Target, the tRNA threonylcarbamoyladenosine biosynthesis protein TsaE from Bacteria candidate phyla: MLSRDLELRMKRLLKGERETKKFSEKVLNSLNGKNVILLFGELGSGKTTFTQGIAEALGIKERITSPTFVLSRIYKIKLDKLGEFDQLTHFDLYRIKTAEEILDLGLKEYLEDTKTLIVIEWPELVDDMIAPEKKLSLKFSYGEDDMRFVEVF

Starting design, a 74-residue minibinder: QKVSEEEREEYRRRFRLYAEDLKRAKKREDNERLKDYAERILRYVERKGKKYGEDEKEFKEVREYAKKLLKELQ

Predicted starting complex, target first:
Amino acid sequence: MLSRDLELRMKRLLKGERETKKFSEKVLNSLNGKNVILLFGELGSGKTTFTQGIAEALGIKERITSPTFVLSRIYKIKLDKLGEFDQLTHFDLYRIKTAEEILDLGLKEYLEDTKTLIVIEWPELVDDMIAPEKKLSLKFSYGEDDMRFVEVF
Amino acid sequence: QKVSEEEREEYRRRFRLYAEDLKRAKKREDNERLKDYAERILRYVERKGKKYGEDEKEFKEVREYAKKLLKELQ
């Protein structure tokens, strides 16, 4: 029988906020040199909860709110251990309509900084600007009640 | 020629996932959010279809479902 680990592209069911945050820790520990996480999915599908889980695993104490109107927020990381990152940058591109707006954000410069872990909500306009070896993509969708599905790309 | 078979298979899977997602979103009865999401999905898949194969079955299915949904939500 195939183990569940061999089915990495299968949907995972996340039962509530706690499981979403546990999954965040697993993803963080599995980046393998990647420094970008792309979060696809409908409003309310778990993207910001996942991002809070990433922040908590990095030791960030601030509450994470989606930066929909300011487009990005930067959080410093004070991990004493051999962490790869000194900063979490959280983008929300929901309001962005064109590639020119992306250039104005300076996203390319952030992507070149390997000490920054970058989390991008609503990444549809930018996903092909990011080399596959630098990114991990997650698609969140609603399940029943408090449950969510997540797919890894 | 720049698109490997691995990339084509990845986008077949993405198109399939987006079609499934639109179907689930329709059941939740939030037409304004559904319209916004369907418009975003349609723009995305049309752009990716130009690169990864406009003739792929999975692309045609998600595009046509998104268009149908937007027509119903007018």
């Amino acid at each position: 029988m195939l183990s569940r680990d061999l089915e990495l592209r299968m949907k995972r069911l996340l039962k509530g906020e706690r499981e979403t945050k546990k999954f965040s820790e697993k993803v963080l520990n599995s980046l393998n040199g990647k420094n970008v996480i792309l979060l696809f999915g409908e409003l309310g599908s778990g993207k910001t909860t996942f991002t809070q889980g990433i922040a908590e695993a990095l030791g960030i104490k601030e509450r994470i709110t989606s930066p929909t109107f300011v487009l990005s927020r930067i959080y410093k990381i004070k991990l004493d251990k051999l962490g790869e990152f000194d900063q979490l940058t959280h983008f929300d591109l929901y309001r962005i309509k064109t590639a020119e707006e992306i250039l104005d954000l300076g996203l390319k410069e952030y992507l070149e900084d390997t000490k920054t872990l970058i989390v991008i909500e609503w990444p549809e306009l930018v996903d092909d600007m990011i080399a596959p070896e630098k990114k991990l993509s997650l698609k969140f969708s609603y399940g029943e009640d408090d449950m969510r599905f997540v797919e890894v790309f | 020629q720049k698109v490997s078979e691995e990339e084509r298979e990845e986008y077949r899977r993405r198109f399939r996932l987006y079609a499934e997602d639109l179907k689930r979103a329709k059941k939740r009865e939030d037409n304004e959010r559904l319209k916004d999401y369907a418009e975003r999905i349609l723009r995305y898949v049309e752009r990716k279809g130009k690169k990864y194969g406009e003739d792929e079955k999975e692309f045609k299915e998600v595009r046509e479902y998104a268009k149908k949904l937007l027509k119903e939500l007018q």

The site spans strands (F40, S137, K139, S141, Y142, E151, F153), loops (G41, E42, L43, Y94, W122, E124) and an acidic helical patch (D127, D128). The binder's first helix lies mainly along the strands, and its second meets the loops and the acidic patch. Every structure and binding effect described here is computed, not measured.

## Candidate 1

If R28I were the only difference from the starting design, would predicted binding remain the same?

Prediction: No, it would fall sharply. R28, on the binder's first helix, forms a salt bridge with target E42 and rests against Y142. With isoleucine, the complex cannot be modelled confidently. A short, uncharged side chain probably cannot replace arginine's reach and charge.

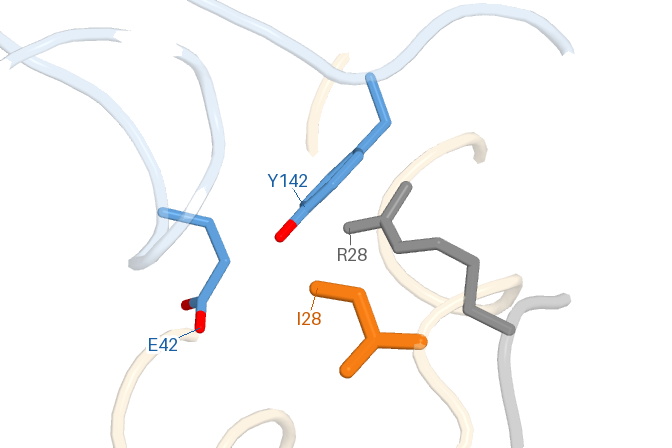
R28I beside target E42 and Y142, with the old side chain gray, the new one orange and target residues blue. Only one of the repeated predictions is pictured each time, with dashes for its possible hydrogen bonds; the discussion ignores those that don't recur across predictions.

## Candidate 2

The budget covers only predicted improvements. Does R28N qualify?

Prediction: It doesn't; binding drops steeply, and no reliable pose emerges. Asparagine is polar, but like isoleucine it is short and neutral. Polarity alone appears insufficient opposite target E42.

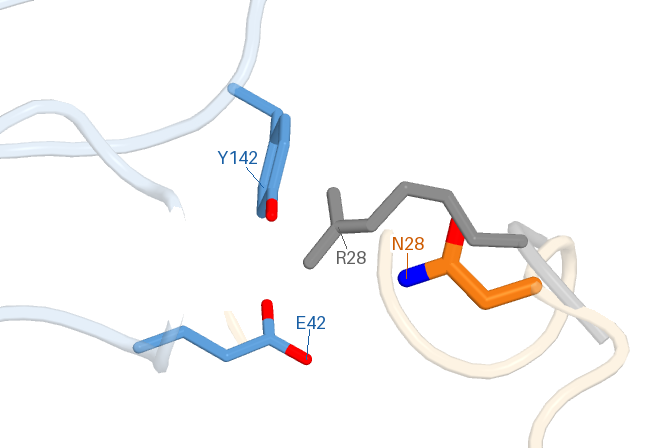
R28N laid onto the earlier pose, near target E42 and Y142.

## Candidate 3

Is L17K predicted to be affinity-enhancing, affinity-reducing or neutral?

Prediction: Strongly affinity-reducing. L17, in the first helix, lies against target E151 and F153, and the lysine variant has no dependable placement. Despite the nearby glutamate, the position seems to need nonpolar packing, and a charge near target K139 may add repulsion.

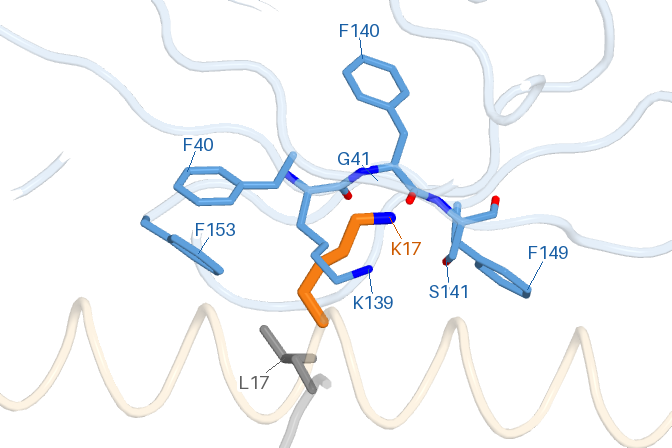
L17K laid onto the earlier pose, near target F40, K139 and F153.

## Candidate 4

Does the Y37H variant lose predicted affinity?

Prediction: Yes, a great deal. Y37, on the second helix, nestles against target G41, E42 and W122. Histidine leaves the binding mode uncertain, perhaps because its smaller, more polar ring covers this surface poorly.

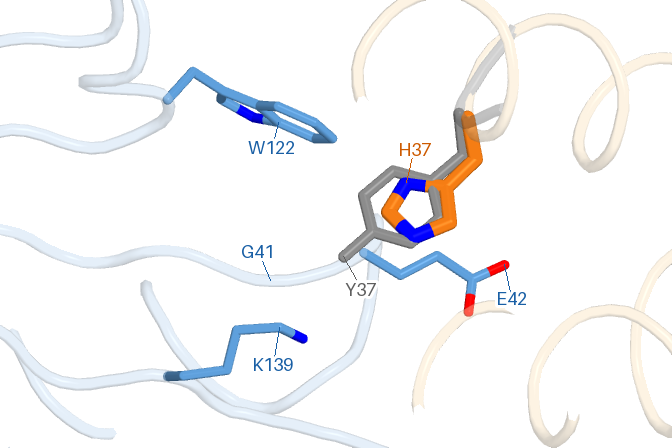
Y37H laid onto the earlier pose, near target G41, E42 and W122.

## Candidate 5

Would you expect Y37L to help the binder engage the target?

Prediction: No, it should hinder engagement severely. Again no convincing complex forms. Leucine is hydrophobic but lacks tyrosine's broad ring and hydroxyl, so hydrophobicity alone seems inadequate beside target W122.

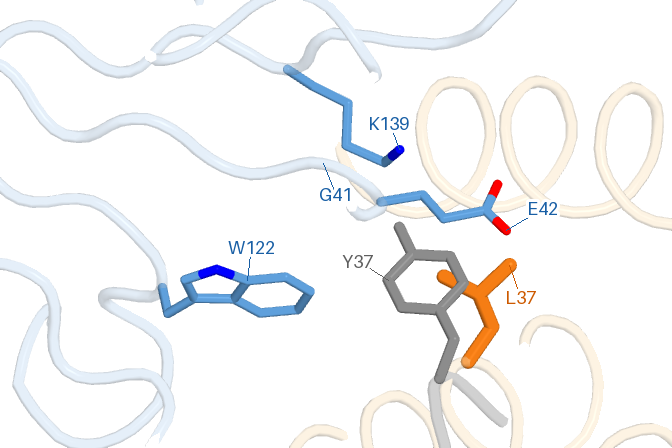
Y37L laid onto the earlier pose, near target G41, E42 and W122.

## Candidate 6

What's the likely effect of R14M/R40H?

Prediction: Likely a large gain in binding. In the first helix, R14 pairs with target D127 and touches F153; M14 gives up the salt bridge and lies against F40, K139 and F153. In the second, R40 contacts target Y94 and W122 but sits near the like-charged K97; H40 keeps W122 and hydrogen-bonds to E124. Binder D21 also gains a hydrogen bond to target S141.

Better nonpolar packing and relief of repulsion are both plausible, but neither substitution is tested alone. The pair is carried forward into the working design.

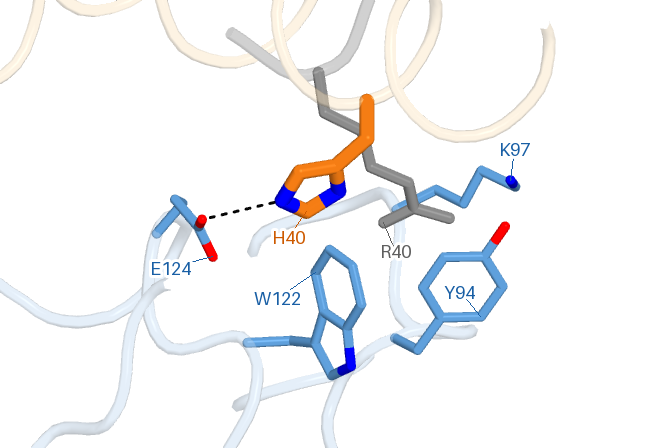
R40H among target Y94, K97, W122 and E124.

## Candidate 7

If A25Q were the only change to the working design, would predicted binding remain the same?

Prediction: No, it would decrease greatly. A25, in the first helix, only grazes target E42, yet glutamine leaves no trustworthy pose. That faint contact does not explain so large a loss.

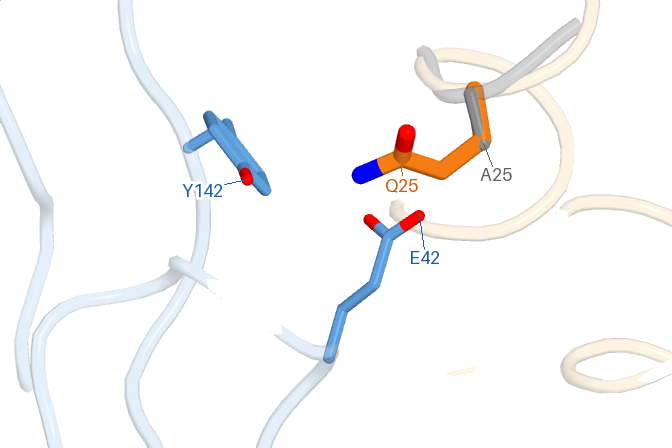
A25Q laid onto the earlier pose, near target E42 and Y142.

## Candidate 8

With funds only for predicted gains, does R13V/Y37R qualify?

Prediction: It doesn't; binding falls heavily. R13, in the first helix, forms a salt bridge with target E151, hydrogen-bonds to the V152 backbone and leans on F153. Binder Y37 now adds a hydrogen bond to the target's E42 backbone to its packing. The variant cannot be placed with confidence. Losing tyrosine may suffice, given the earlier replacements, so the cost of R13V is unknown.

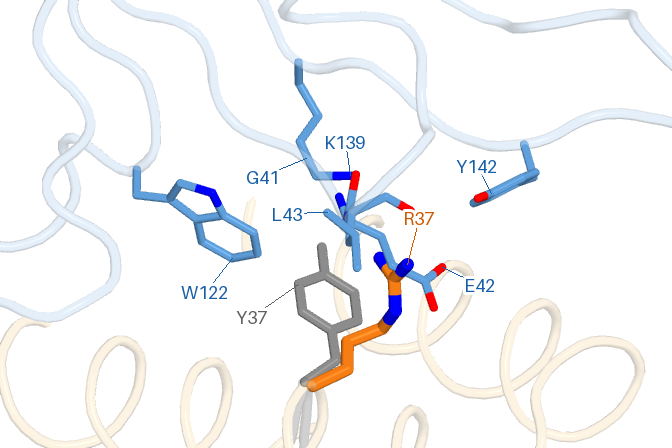
Y37R laid onto the earlier pose, near target G41, E42 and W122.

## Candidate 9

Classify the predicted effect of E10Y as affinity-enhancing, affinity-reducing or neutral.

Prediction: Affinity-enhancing. E10, early in the first helix, merely brushes target F153. Y10 packs against F153 and S137 and hydrogen-bonds to the serine. A ring tipped with a hydroxyl seems well suited to this mix of aromatic and polar surface. Elsewhere, binder R24 gains a hydrogen bond to target S141, while binder R47 loses its bond to the E124 backbone. E10Y joins the working design.

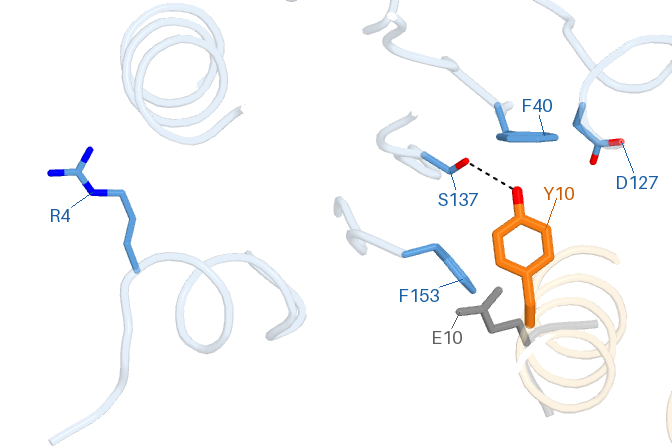
E10Y near target D127, S137 and F153.

## Candidate 10

Is Y11N expected to lose affinity?

Prediction: No, affinity is about preserved. Y11, in the first helix, skims target D127 and D128, and N11 makes no lasting contact. Binder Y10 gains a hydrogen bond to D127 and binder R47 a salt bridge to D128, without net benefit. The position looks peripheral, and the working design stays as it is.

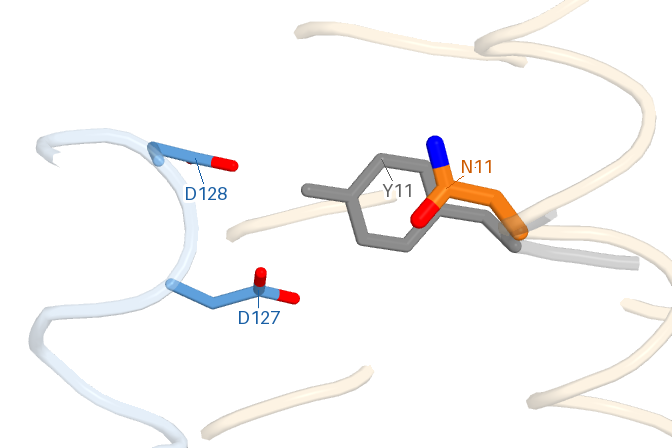
Y11N near target D127 and D128.

## Candidate 11

Would you expect A25I to help engagement?

Prediction: No, engagement seems unaffected. I25 presses on target E42, which alanine hardly reaches. Binder R33 gains a salt bridge to E42, while binder R24 and Y37 lose hydrogen bonds to S141 and the E42 backbone. These shifts may cancel, and A25 stays. Since isoleucine fits, bulk alone is unlikely to explain the glutamine result.

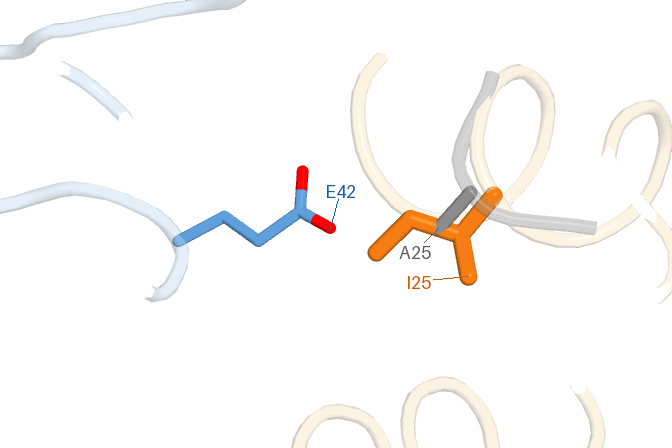
A25I beside target E42.

## Candidate 12

What's the likely effect of K48A?

Prediction: Likely no real change. K48, on the second helix, forms salt bridges with target D127 and D128, whereas alanine has no persistent contact. Binder Y10 picks up D127 and binder R47 pairs with D128, which may compensate. The lysine appears dispensable, but this substitution is not kept.

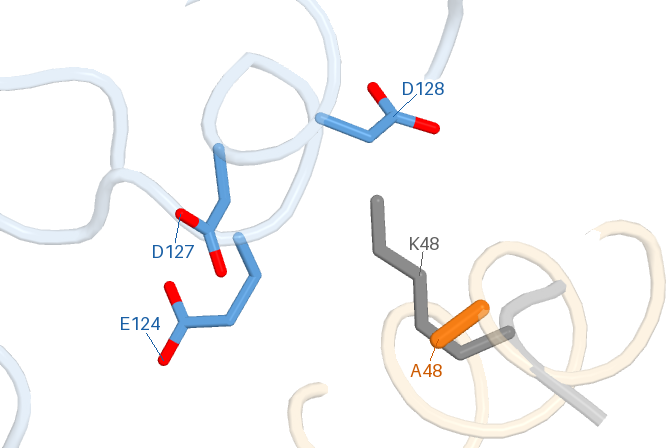
K48A near target E124, D127 and D128.

## Candidate 13

If D36E were the only difference, would predicted binding remain the same?

Prediction: Yes, about the same. At this second-helix position, either acid makes only glancing contact with target Y94. The extra length apparently finds nothing useful, and D36 remains.

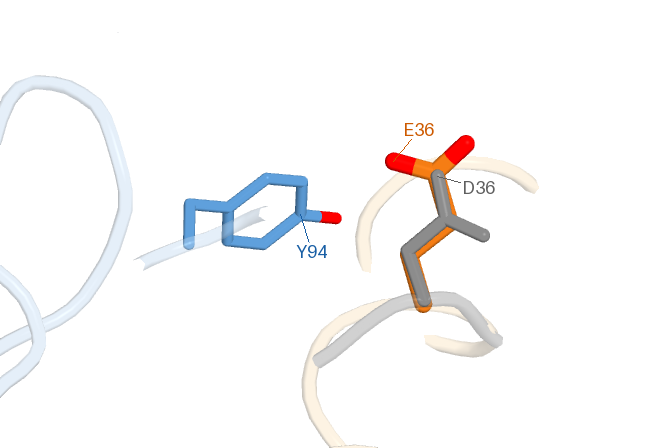
D36E beside target Y94.

## Candidate 14

Only predicted improvements get funded. Does L17F qualify?

Prediction: It doesn't; binding goes down. L17 lies against target K139, E151 and F153, but F17 retains only K139. Binder Y18 also loses contact with K139, and binder D21 loses its salt bridge to K139 and hydrogen bond to S141. The larger, rigid ring probably displaces its neighbors. Together with L17K, this suggests a need for a compact nonpolar side chain.

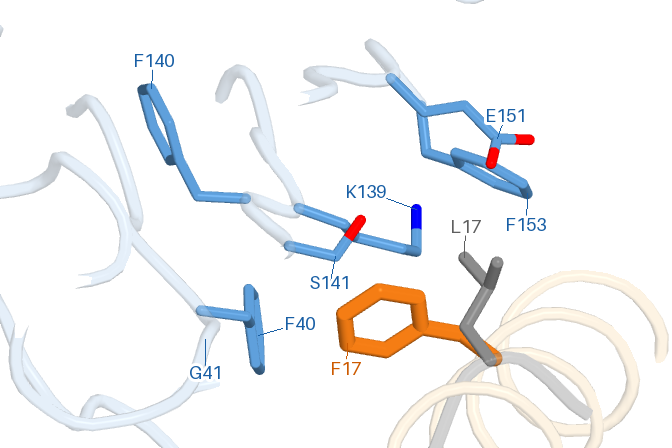
L17F among target K139, S141, E151 and F153.

## Candidate 15

Is K48I predicted to enhance affinity, reduce it or be neutral?

Prediction: Affinity-enhancing. I48 trades lysine's salt bridges for packing against target D128. Binder Y10 gains contact with D127 and binder R13 hydrogen-bonds to the backbone of target R9, while binder H40 lets go of E124. Alanine also removes the charge and lets Y10 reach D127, without a gain, so isoleucine's added packing may be the difference. K48I enters the working design.

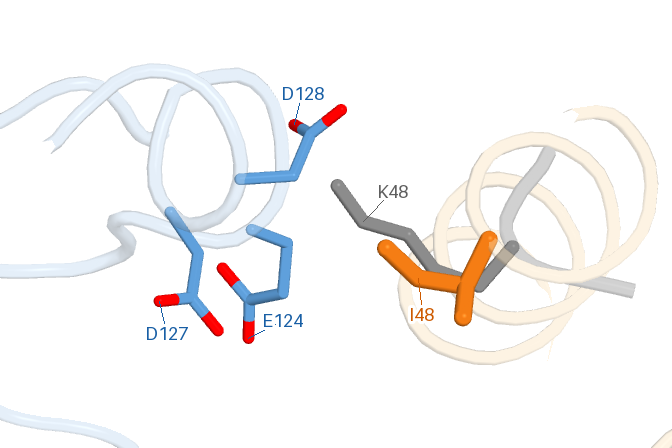
K48I near target E124, D127 and D128.

## Candidate 16

Does Y10Q/M14F lose predicted affinity?

Prediction: Yes, much of it. Q10 still touches target F153 but lacks tyrosine's hydrogen bonds and packing with D127 and S137. F14 keeps methionine's contacts with target F40 and F153 but loses K139. Binder R13 and Y18 also lose their holds on the target's V152 backbone and F40, respectively. Removing the tyrosine probably hurts, and phenylalanine may fit worse than flexible methionine, but the effects cannot be separated.

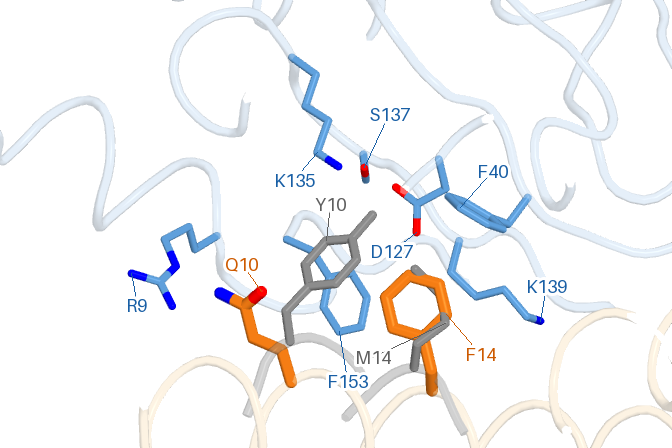
Y10Q/M14F near target F40, D127, S137, K139 and F153.

## Candidate 17

Would you expect E6D/A19L to help the binder engage the target?

Prediction: No, engagement seems unchanged. Neither first-helix position holds a contact with the target before or after, which likely explains the indifference. The pair is not adopted.

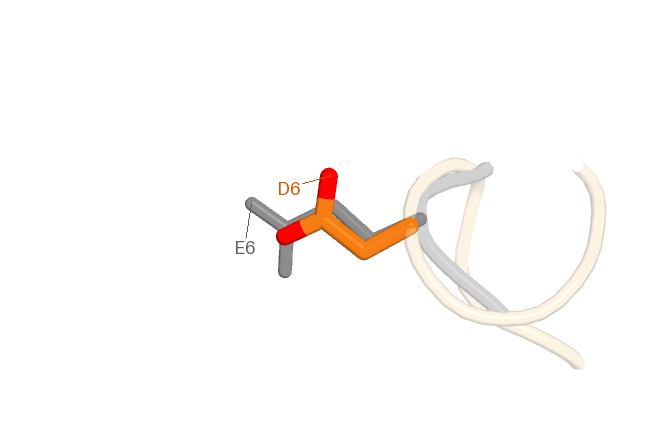
E6D, with no target residue close enough to draw.

## Candidate 18

What's the likely effect of I41T?

Prediction: Likely little change. Neither isoleucine nor threonine at this second-helix position engages the target steadily. Binder R13, Y37 and K51 lose hydrogen bonds to the target's backbone, apparently at little cost. I41 is retained.

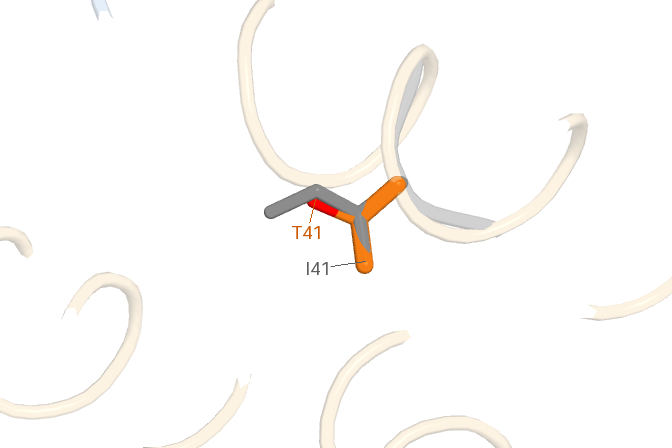
I41T, with no target residue close enough to draw.

## The final design

The best design is candidate 15, which carries E10Y/R14M/R40H/K48I. Its interface is modelled confidently, and its predicted binding is far better than that of the starting design.

Final sequence: QKVSEEEREYYRRMFRLYAEDLKRAKKREDNERLKDYAEHILRYVERIGKKYGEDEKEFKEVREYAKKLLKELQ

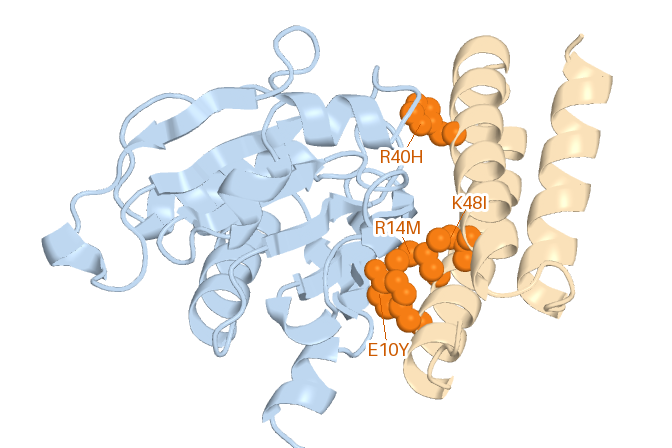
The final complex, with the target pale blue, the binder pale orange and the side chains that differ from the start as orange spheres.

## What the target wants

Along the strands, the predictions favor binder side chains that pack around target F40, K139 and F153: tyrosine at 10, whose hydroxyl reaches S137 and D127, methionine at 14 and leucine at 17. Binder R13 and D21 border this patch, pairing with target E151 and K139, though neither is tested alone.

At the loops, they favor arginine at binder position 28, opposite target E42, and tyrosine at 37, against G41, E42 and W122. Histidine at 40 suits the surface by target Y94 and W122, although its benefit is established only together with M14. At 48, isoleucine against target D128 is preferred to lysine, so an acidic patch need not be met with a charge at every position.

The predictions argue against short neutral residues at 28, histidine or leucine at 37, lysine or phenylalanine at 17, glutamine at 25, and the combinations R13V/Y37R and Y10Q/M14F. The changes tried at binder positions 6, 11, 19, 36 and 41 are expected to matter little.